# Designing a minibinder for an arginine-rich face of a MarR regulator

An arginine projects from the start of a target helix, with small alanines close by and more arginines on either side. The target is a bacterial MarR family transcriptional regulator, and the binder is a 68-residue minibinder. All structures and binding outcomes here are computed, not measured.

Target sequence: MRFVDGYLPYLLARASHLVSGGFHAELHRRGVPVGVWRVLATLADGEPFTIGELAERVLMKQPTLTKLVDRMEADGLVRRREVPADRRKVRVAITARGRALLEPLLVAARRHEREILAIVAPEEAELLKRVLARLIAVLAPAPSGGEMEEDHTEGDDARGKETDAAEGLAQ

Starting binder: SKKEKLKEIYDQLMSFEGFPRASFVKRHYNMVTGEEAEDGEYSEEEMTPEQQKIFDQFLDLADEIEAE

Backbone model:
């Protein structure tokens, strides 16, 4: 067995790439950029996030995400809101129009995930998700004082990345 | 009022037989009026042009209300 065939970071990277390819083709067919999908999916449950929180969750550098959010807001898919108690905190929330775009994508994403997970036993699928969630929880940057850093993503390596909103983020 | 107009648009959409986005509209109407959202099945069927126009009106007004 080659070193890379058993090396966890390589397995994760290659599995993510292979799994996401089928769903990215679906997004392309619908004319939806992957970045738009990732932002909408992250906001799906209605919880608003700062640009910094979003950038960490969608695995995007903050300047790139800011440009994307500007475009999405101009398209009516999201809106920025100031926090009433602290006007320096601006959060991004999904709109009804954003949800109307997102809902069929979630259906497609759930279908895609179901097809992928059918490759393994149901118990293995559940265990896989639990292990990945635990790795993310342990390796993600600690939030000590981070909420006061105003839109900055943590500068840490891969530990700042989480997937939690929609199965399509595992692409 | 905007909420009264939203109800009129809601009733219009619900009056279509087999309206493909009925579950979506119901969930979002309940969210705007303060009721709990219900999960529902998304239909992949296309809306008619008439349904699409009224659906877009619903989205615009719901967003205006939520923007308050």
């Amino acid at each position: 067995m080659r070193f890379v065939d058993g090396y966890l970071p390589y397995l994760l990277a290659r599995a993510s790439h292979l799994v996401s390819g089928g769903f990215h083709a679906e997004l392309h067919r619908r004319g939806v950029p992957v970045g738009v999908w990732r932002v909408l999916a992250t906001l799906a449950d209605g919880e608003p996030f700062t640009i910094g929180e979003l950038a960490e969750r969608v695995l995007m550098k903050q300047p790139t995400l800011t440009k994307l959010v500007d475009r999405m807001e101009a398209d009516g898919l999201v809106r920025r809101r100031e926090v009433p108690a602290d006007r320096r905190k601006v959060r991004v929330a999904i709109t009804a129009r954003g949800r109307a775009l997102l809902e069929p994508l979630l259906v497609a994403a759930r279908r895609h995930e179901r097809e992928i997970l059918a490759i393994v036993a149901p118990e293995e699928a559940e265990l896989l998700k639990r292990v990945l969630a635990r790795l993310i929880a342990v390796l993600a940057p600690a939030p000590s004082g981070g909420e006061m850093e105003e839109d900055h993503t943590e500068g840490d390596d891969a530990r700042g990345k989480e997937t939690d909103a929609a199965e399509g983020l595992a692409q | 009022s905007k909420k009264e107009k939203l109800k009129e648009i809601y009733d219009q959409l619900m009056s279509f037989e087999g309206f493909p986005r009925a579950s979506f509209v119901k969930r979002h109407y309940n969210m705007v009026t303060g009721e709990e959202a219900e999960d529902g099945e998304y239909s992949e069927e296309e809306m008619t042009p008439e349904q699409q126009k009224i659906f877009d009106q619903f989205l615009d007004l719901a967003d205006e209300i939520e923007a308050e």

That arginine is target R97, which initially pairs with binder D56 and D60. Below, target residues are labelled as such, and all others belong to the binder. Each variant is made from the working design, the best so far, and replaces it only if predicted to be better.

## Helix 3 and the target's arginines

Claim: the D63->L variant and the working design are predicted to bind about equally. True or false?

Result: False; modelled binding is worse. On helix 3, D63 forms a salt bridge with target R79 and hydrogen-bonds to the backbone of target A96 and R97. Leucine's side chain can do neither, which may explain why the variant has no reliable placement.

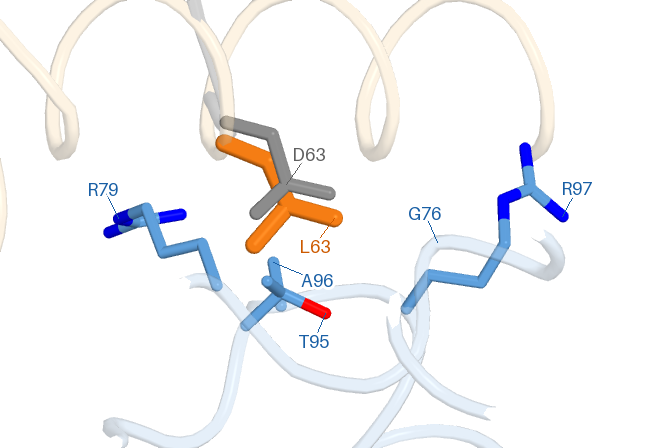
D63->L overlaid on the earlier pose, with the old side chain gray, the new one orange, and target residues including R79, A96 and R97 blue. These views use one predicted model apiece and draw its polar contacts as dashes; the discussion ignores those that don't recur across predictions.

Which better describes the variant with D56->E, L59->K and D63->I: a stronger predicted binder than the working design, or a weaker one?

Result: A far weaker one, with no dependable modelled complex. L59 lay against target A96, R97 and A100. Lysine there might repel the arginine, while isoleucine removes D63's polar group, but their effects cannot be separated.

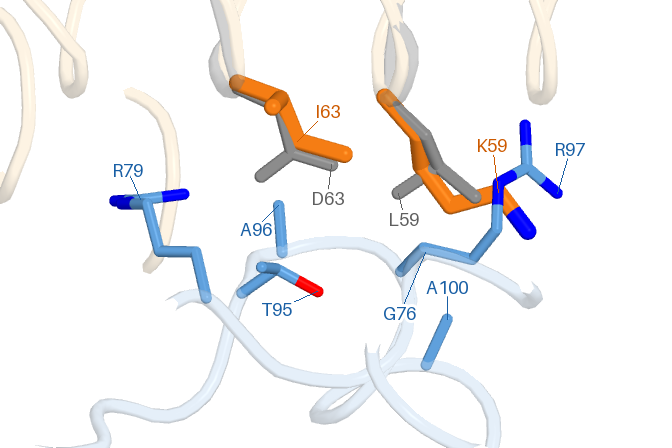
D63->I and L59->K on the earlier pose, with target R79, A96, R97 and A100.

## Helix 2, the loops and the rim

Relative to the working design, is the H28->L variant modelled as a tighter or a looser binder?

Result: Tighter, and the swap is kept. On helix 2, H28 touched target A96 and R99; leucine retains only the alanine contact. M31 now meets target R99, R21 pairs with target E103, and target R79 trades its E66 salt bridge for a backbone hydrogen bond with D63. The gain may come from this wider resettling.

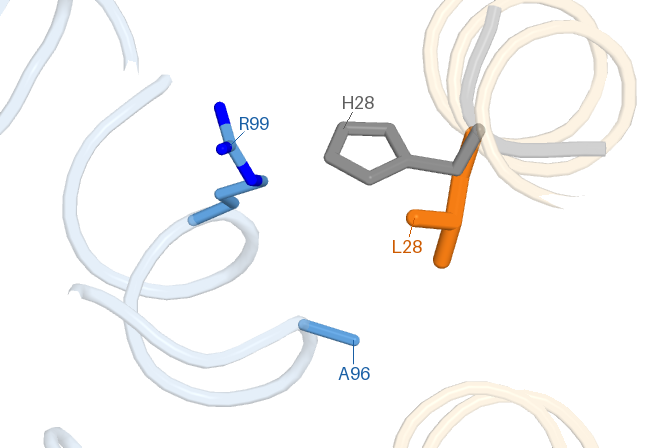
H28->L beside target A96 and R99.

Is the A67->L variant a stronger or weaker predicted binder than the working design?

Result: Neither, about on par, so A67 stays. Alanine grazes target R79, whereas leucine rests against target R79 and R81. D63 loses backbone hydrogen bonds with target R79 and R97, perhaps cancelling the added packing.

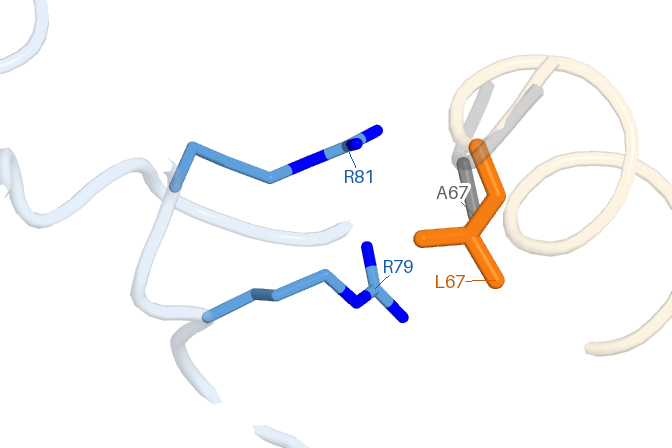
A67->L beside target R79 and R81.

Tighter or looser binding after S15->G, R21->M and M31->R?

Result: Much looser in the prediction, with the binder's position uncertain. S15 had no lasting contact, but R21 bonded to target E103 and the backbone of target A100, which methionine's side chain cannot reproduce. R31 may also repel target R99.

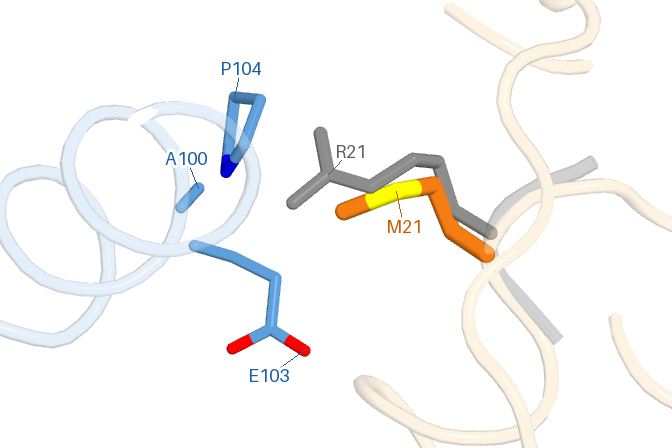
R21->M with target A100, E103 and P104.

Would Y42->Q, A62->E and D63->L together be expected to raise or lower binding?

Result: Lower it sharply, most likely, and no trustworthy pose emerges. Loop residue Y42 covered target E103, P104 and V107, while A62 skimmed target A96. D63->L was unfavorable alone and probably contributes again.

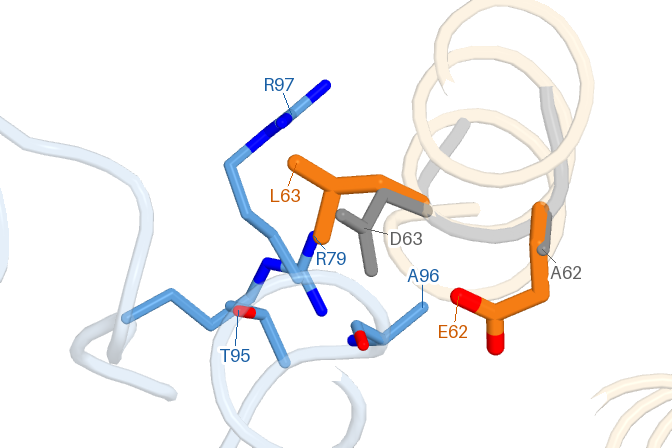
D63->L and A62->E on the earlier pose, with target R79, T95, A96 and R97.

Claim: the variant with R27->K, D63->S and E66->Y matches the working design in predicted binding. True or false?

Result: False; it fares far worse and cannot be placed confidently. R27 paired with target E103, and E66 had a backbone hydrogen bond with target R81. Serine may be too short to preserve D63's bonds, though it is not tested alone.

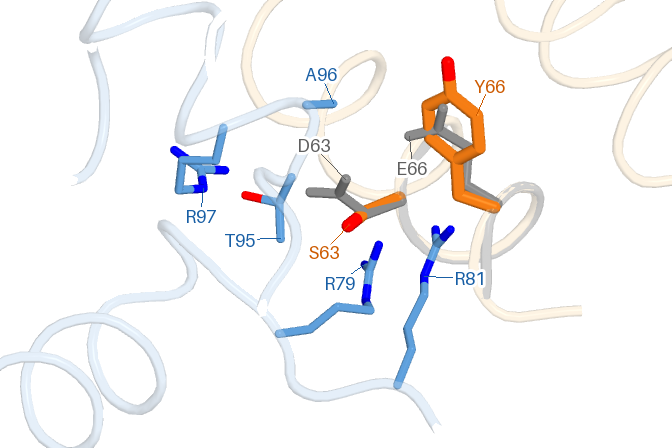
D63->S and E66->Y on the earlier pose, with target R79, R81, A96 and R97.

Which better describes the K53->A variant: stronger than the working design, or weaker?

Result: Neither; its computed binding is equivalent, and K53 stays. Neither residue steadily touches the target from this helix 3 position, which probably explains the indifference.

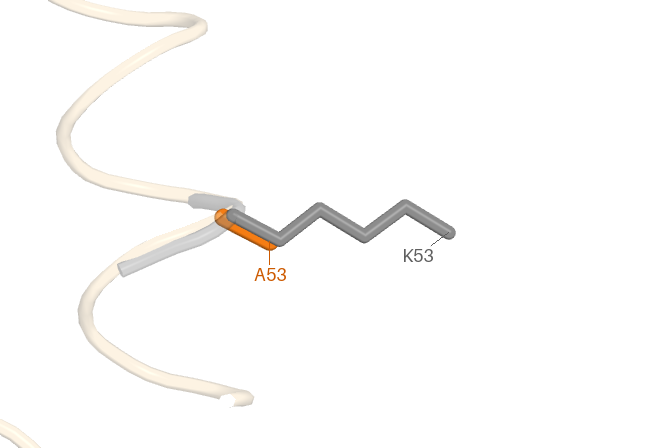
K53->A, with no target residue near enough to draw.

Relative to the working design, is the variant with R27->K, M31->P and Y42->F a tighter or a looser binder?

Result: Looser, as modelled. F42 preserves tyrosine's contacts, but K27 lets go of target E103 and P31 leaves target R99. Proline may also distort helix 2.

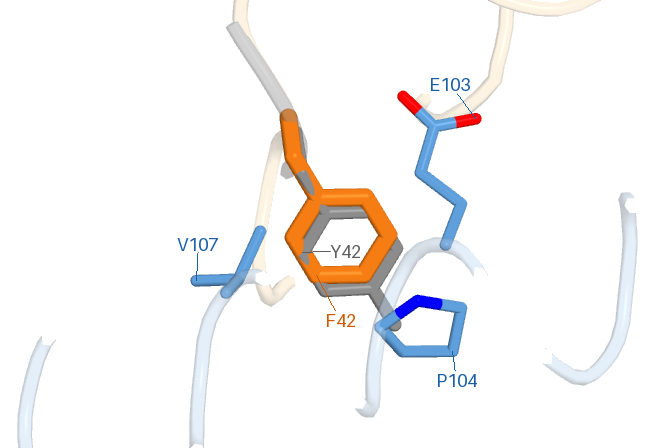
Y42->F with target E103, P104 and V107.

Is the variant with F24->I, M31->F and A67->T a stronger or weaker binder than the working design?

Result: It is predicted to be much weaker, without a convincing pose. F24's ring on helix 2 spanned target R99, A100 and E103. Isoleucine may fill that space poorly, although the swaps beside target R99 and R79 could also matter.

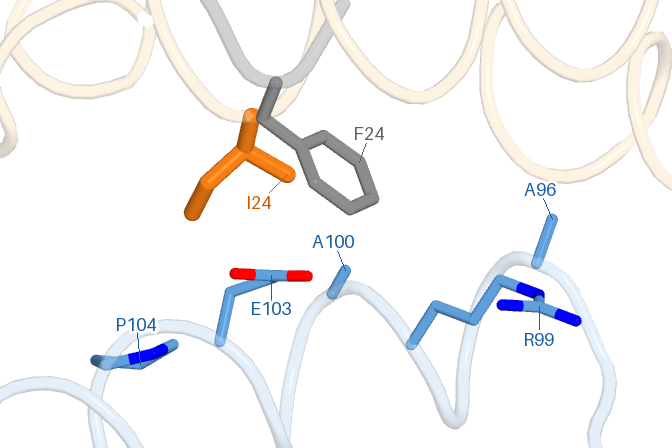
F24->I with target R99, A100 and E103.

Tighter or looser binding after V25->L, R27->K and L28->T?

Result: Tighter by prediction, and all three swaps carry forward. Position 25 remains out of steady contact, K27 loses the salt bridge to target E103, and T28 only brushes target A96 and R99. These local changes do not explain the gain; a new salt bridge between E66 and target R99 might.

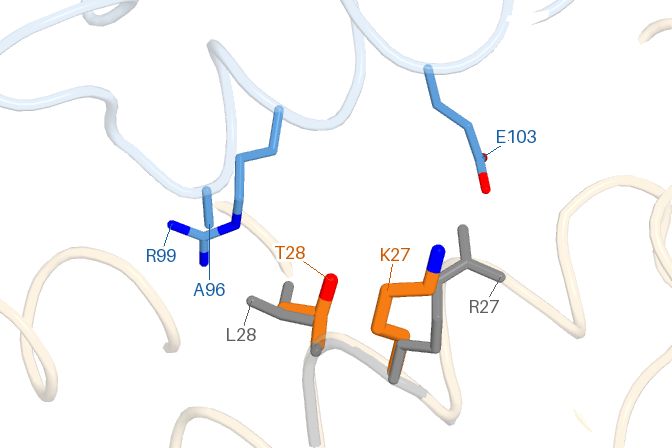
L28->T and R27->K with target A96, R99 and E103.

## Around target R97 and its neighbors

Would M31->E, Y42->D and D56->K be expected to raise or lower binding?

Result: Lower it greatly, in all likelihood. E31 gains a salt bridge to target R99, but D42 abandons target E103 and V107. K56 puts a positive charge beside target R97, where aspartate had paired, so repulsion is a plausible cause. L59 also loses that arginine, and E44 parts from target R111.

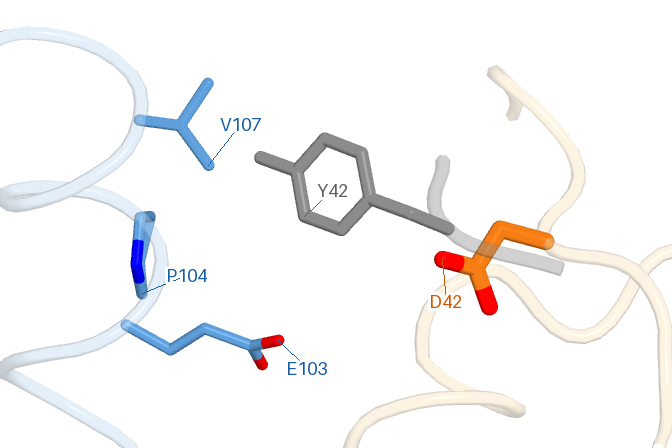
Y42->D with target E103, P104 and V107.

Claim: F24->E, L59->Y and D60->L leave predicted binding about the same. True or false?

Result: False; the variant is far worse, and its docking is unresolved. F24 and L59 both covered target A100, while D60 paired with target R97. Burying a charge, crowding the alanine and removing the salt bridge could each hurt.

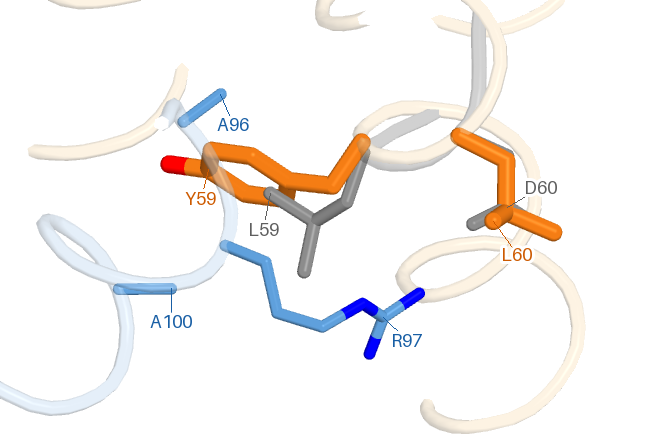
L59->Y and D60->L on the earlier pose, with target A96, R97 and A100.

Which better describes the variant with R21->F, F24->N and L59->E: a stronger binder than the working design, or a weaker one?

Result: A much weaker predicted binder, with no credible placement. Phenylalanine cannot make R21's polar bonds, and the greasy side chains around target A100 turn polar. Even near target R97, an added acid seems unable to compensate.

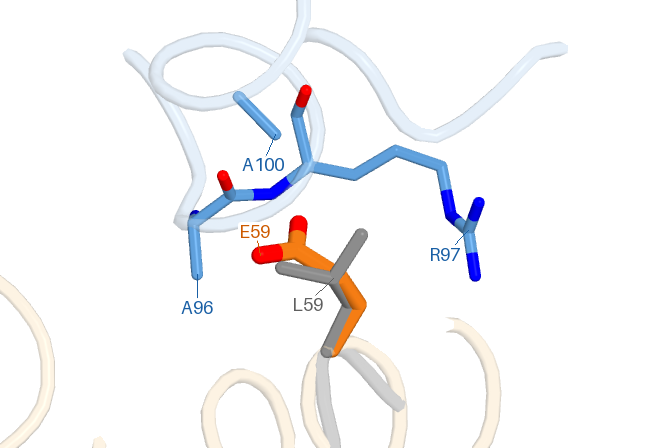
L59->E on the earlier pose, with target A96, R97 and A100.

Relative to the working design, is the variant with L59->I, D63->Y and A67->R a tighter or a looser binder?

Result: Far looser, as computed. Y63 leans on target G76 and R97 but loses aspartate's polar bonds. I59 slips off target A96, R67 scarcely reaches target R79, and D56 releases target R97. Tyrosine may be too bulky here.

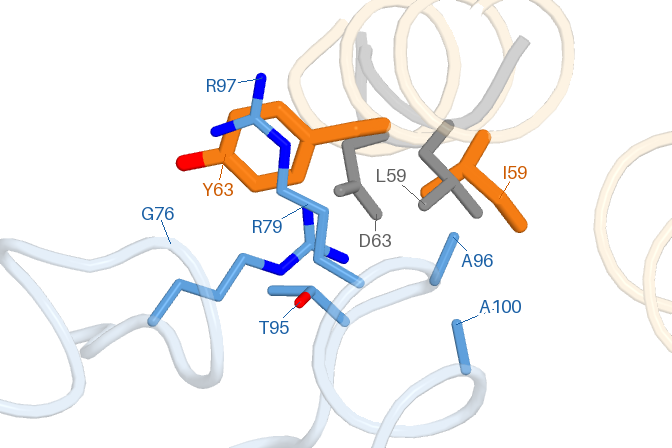
D63->Y and L59->I with target G76, R79, A96, R97 and A100.

Is the variant with Y42->D, S43->N and D63->N a stronger or weaker binder than the working design?

Result: Stronger in the model, and all three swaps are kept. N63 gives up the salt bridge to target R79 but retains the backbone hydrogen bonds and adds one to target G76. Asparagine has aspartate's shape and can also donate a hydrogen bond, which may help, though no variant isolates it.

D42 sheds tyrosine's packing, and position 43 still makes no steady contact. K27 takes over target E103 from R21, which now touches target P104. E66 bonds to the backbone of target A96 as L59 leaves that residue.

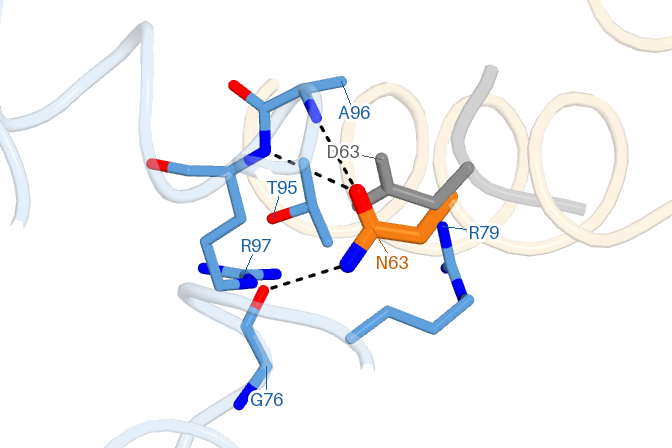
D63->N with target G76, R79, T95, A96 and R97.

Tighter or looser binding after R21->Y, D56->N and E66->L?

Result: Much looser binding is predicted, with no settled pose. R21 reached the backbone of target A100, while D56 and E66 paired with target R97 and R99, respectively. Losing these charged groups together probably undermines the interface.

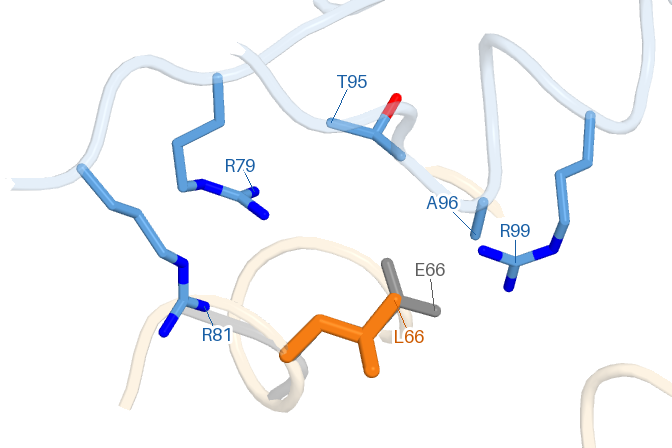
E66->L on the earlier pose, with target R79, R81, A96 and R99.

## The whole interface

The best design carries V25->L, R27->K, H28->T (by way of leucine), Y42->D, S43->N and D63->N. It is predicted to bind far better than the start, with a confidently modelled interface.

Final binder: SKKEKLKEIYDQLMSFEGFPRASFLKKTYNMVTGEEAEDGEDNEEEMTPEQQKIFDQFLDLANEIEAE

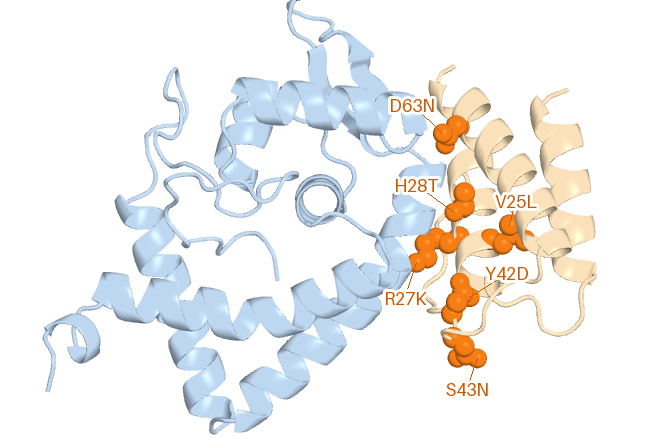
The final complex, with the target pale blue, the binder pale orange and side chains that differ from the start as orange spheres.

The predictions favor a hydrophobic center, with F24, F55 and L59 around target A100. Acids meet the surrounding arginines: D56 and D60 at target R97, E66 at target R99, and E41 and E44 at target R110 and R111. Basic K27 pairs with target E103, and R21 reaches the target backbone.

Position 63 appears to need a compact side chain shaped like aspartate or asparagine, able to bond to the backbone of target A96 and R97. Its charge seems dispensable, as does the ring at 42, and position 28 does well with leucine or threonine.

The predictions argue against leucine at 63. On the less direct evidence of combined swaps, they also disfavor isoleucine, serine or tyrosine there, polar or charged residues at 24 and 59, proline at 31, loss of R21, and positive charge facing target R97.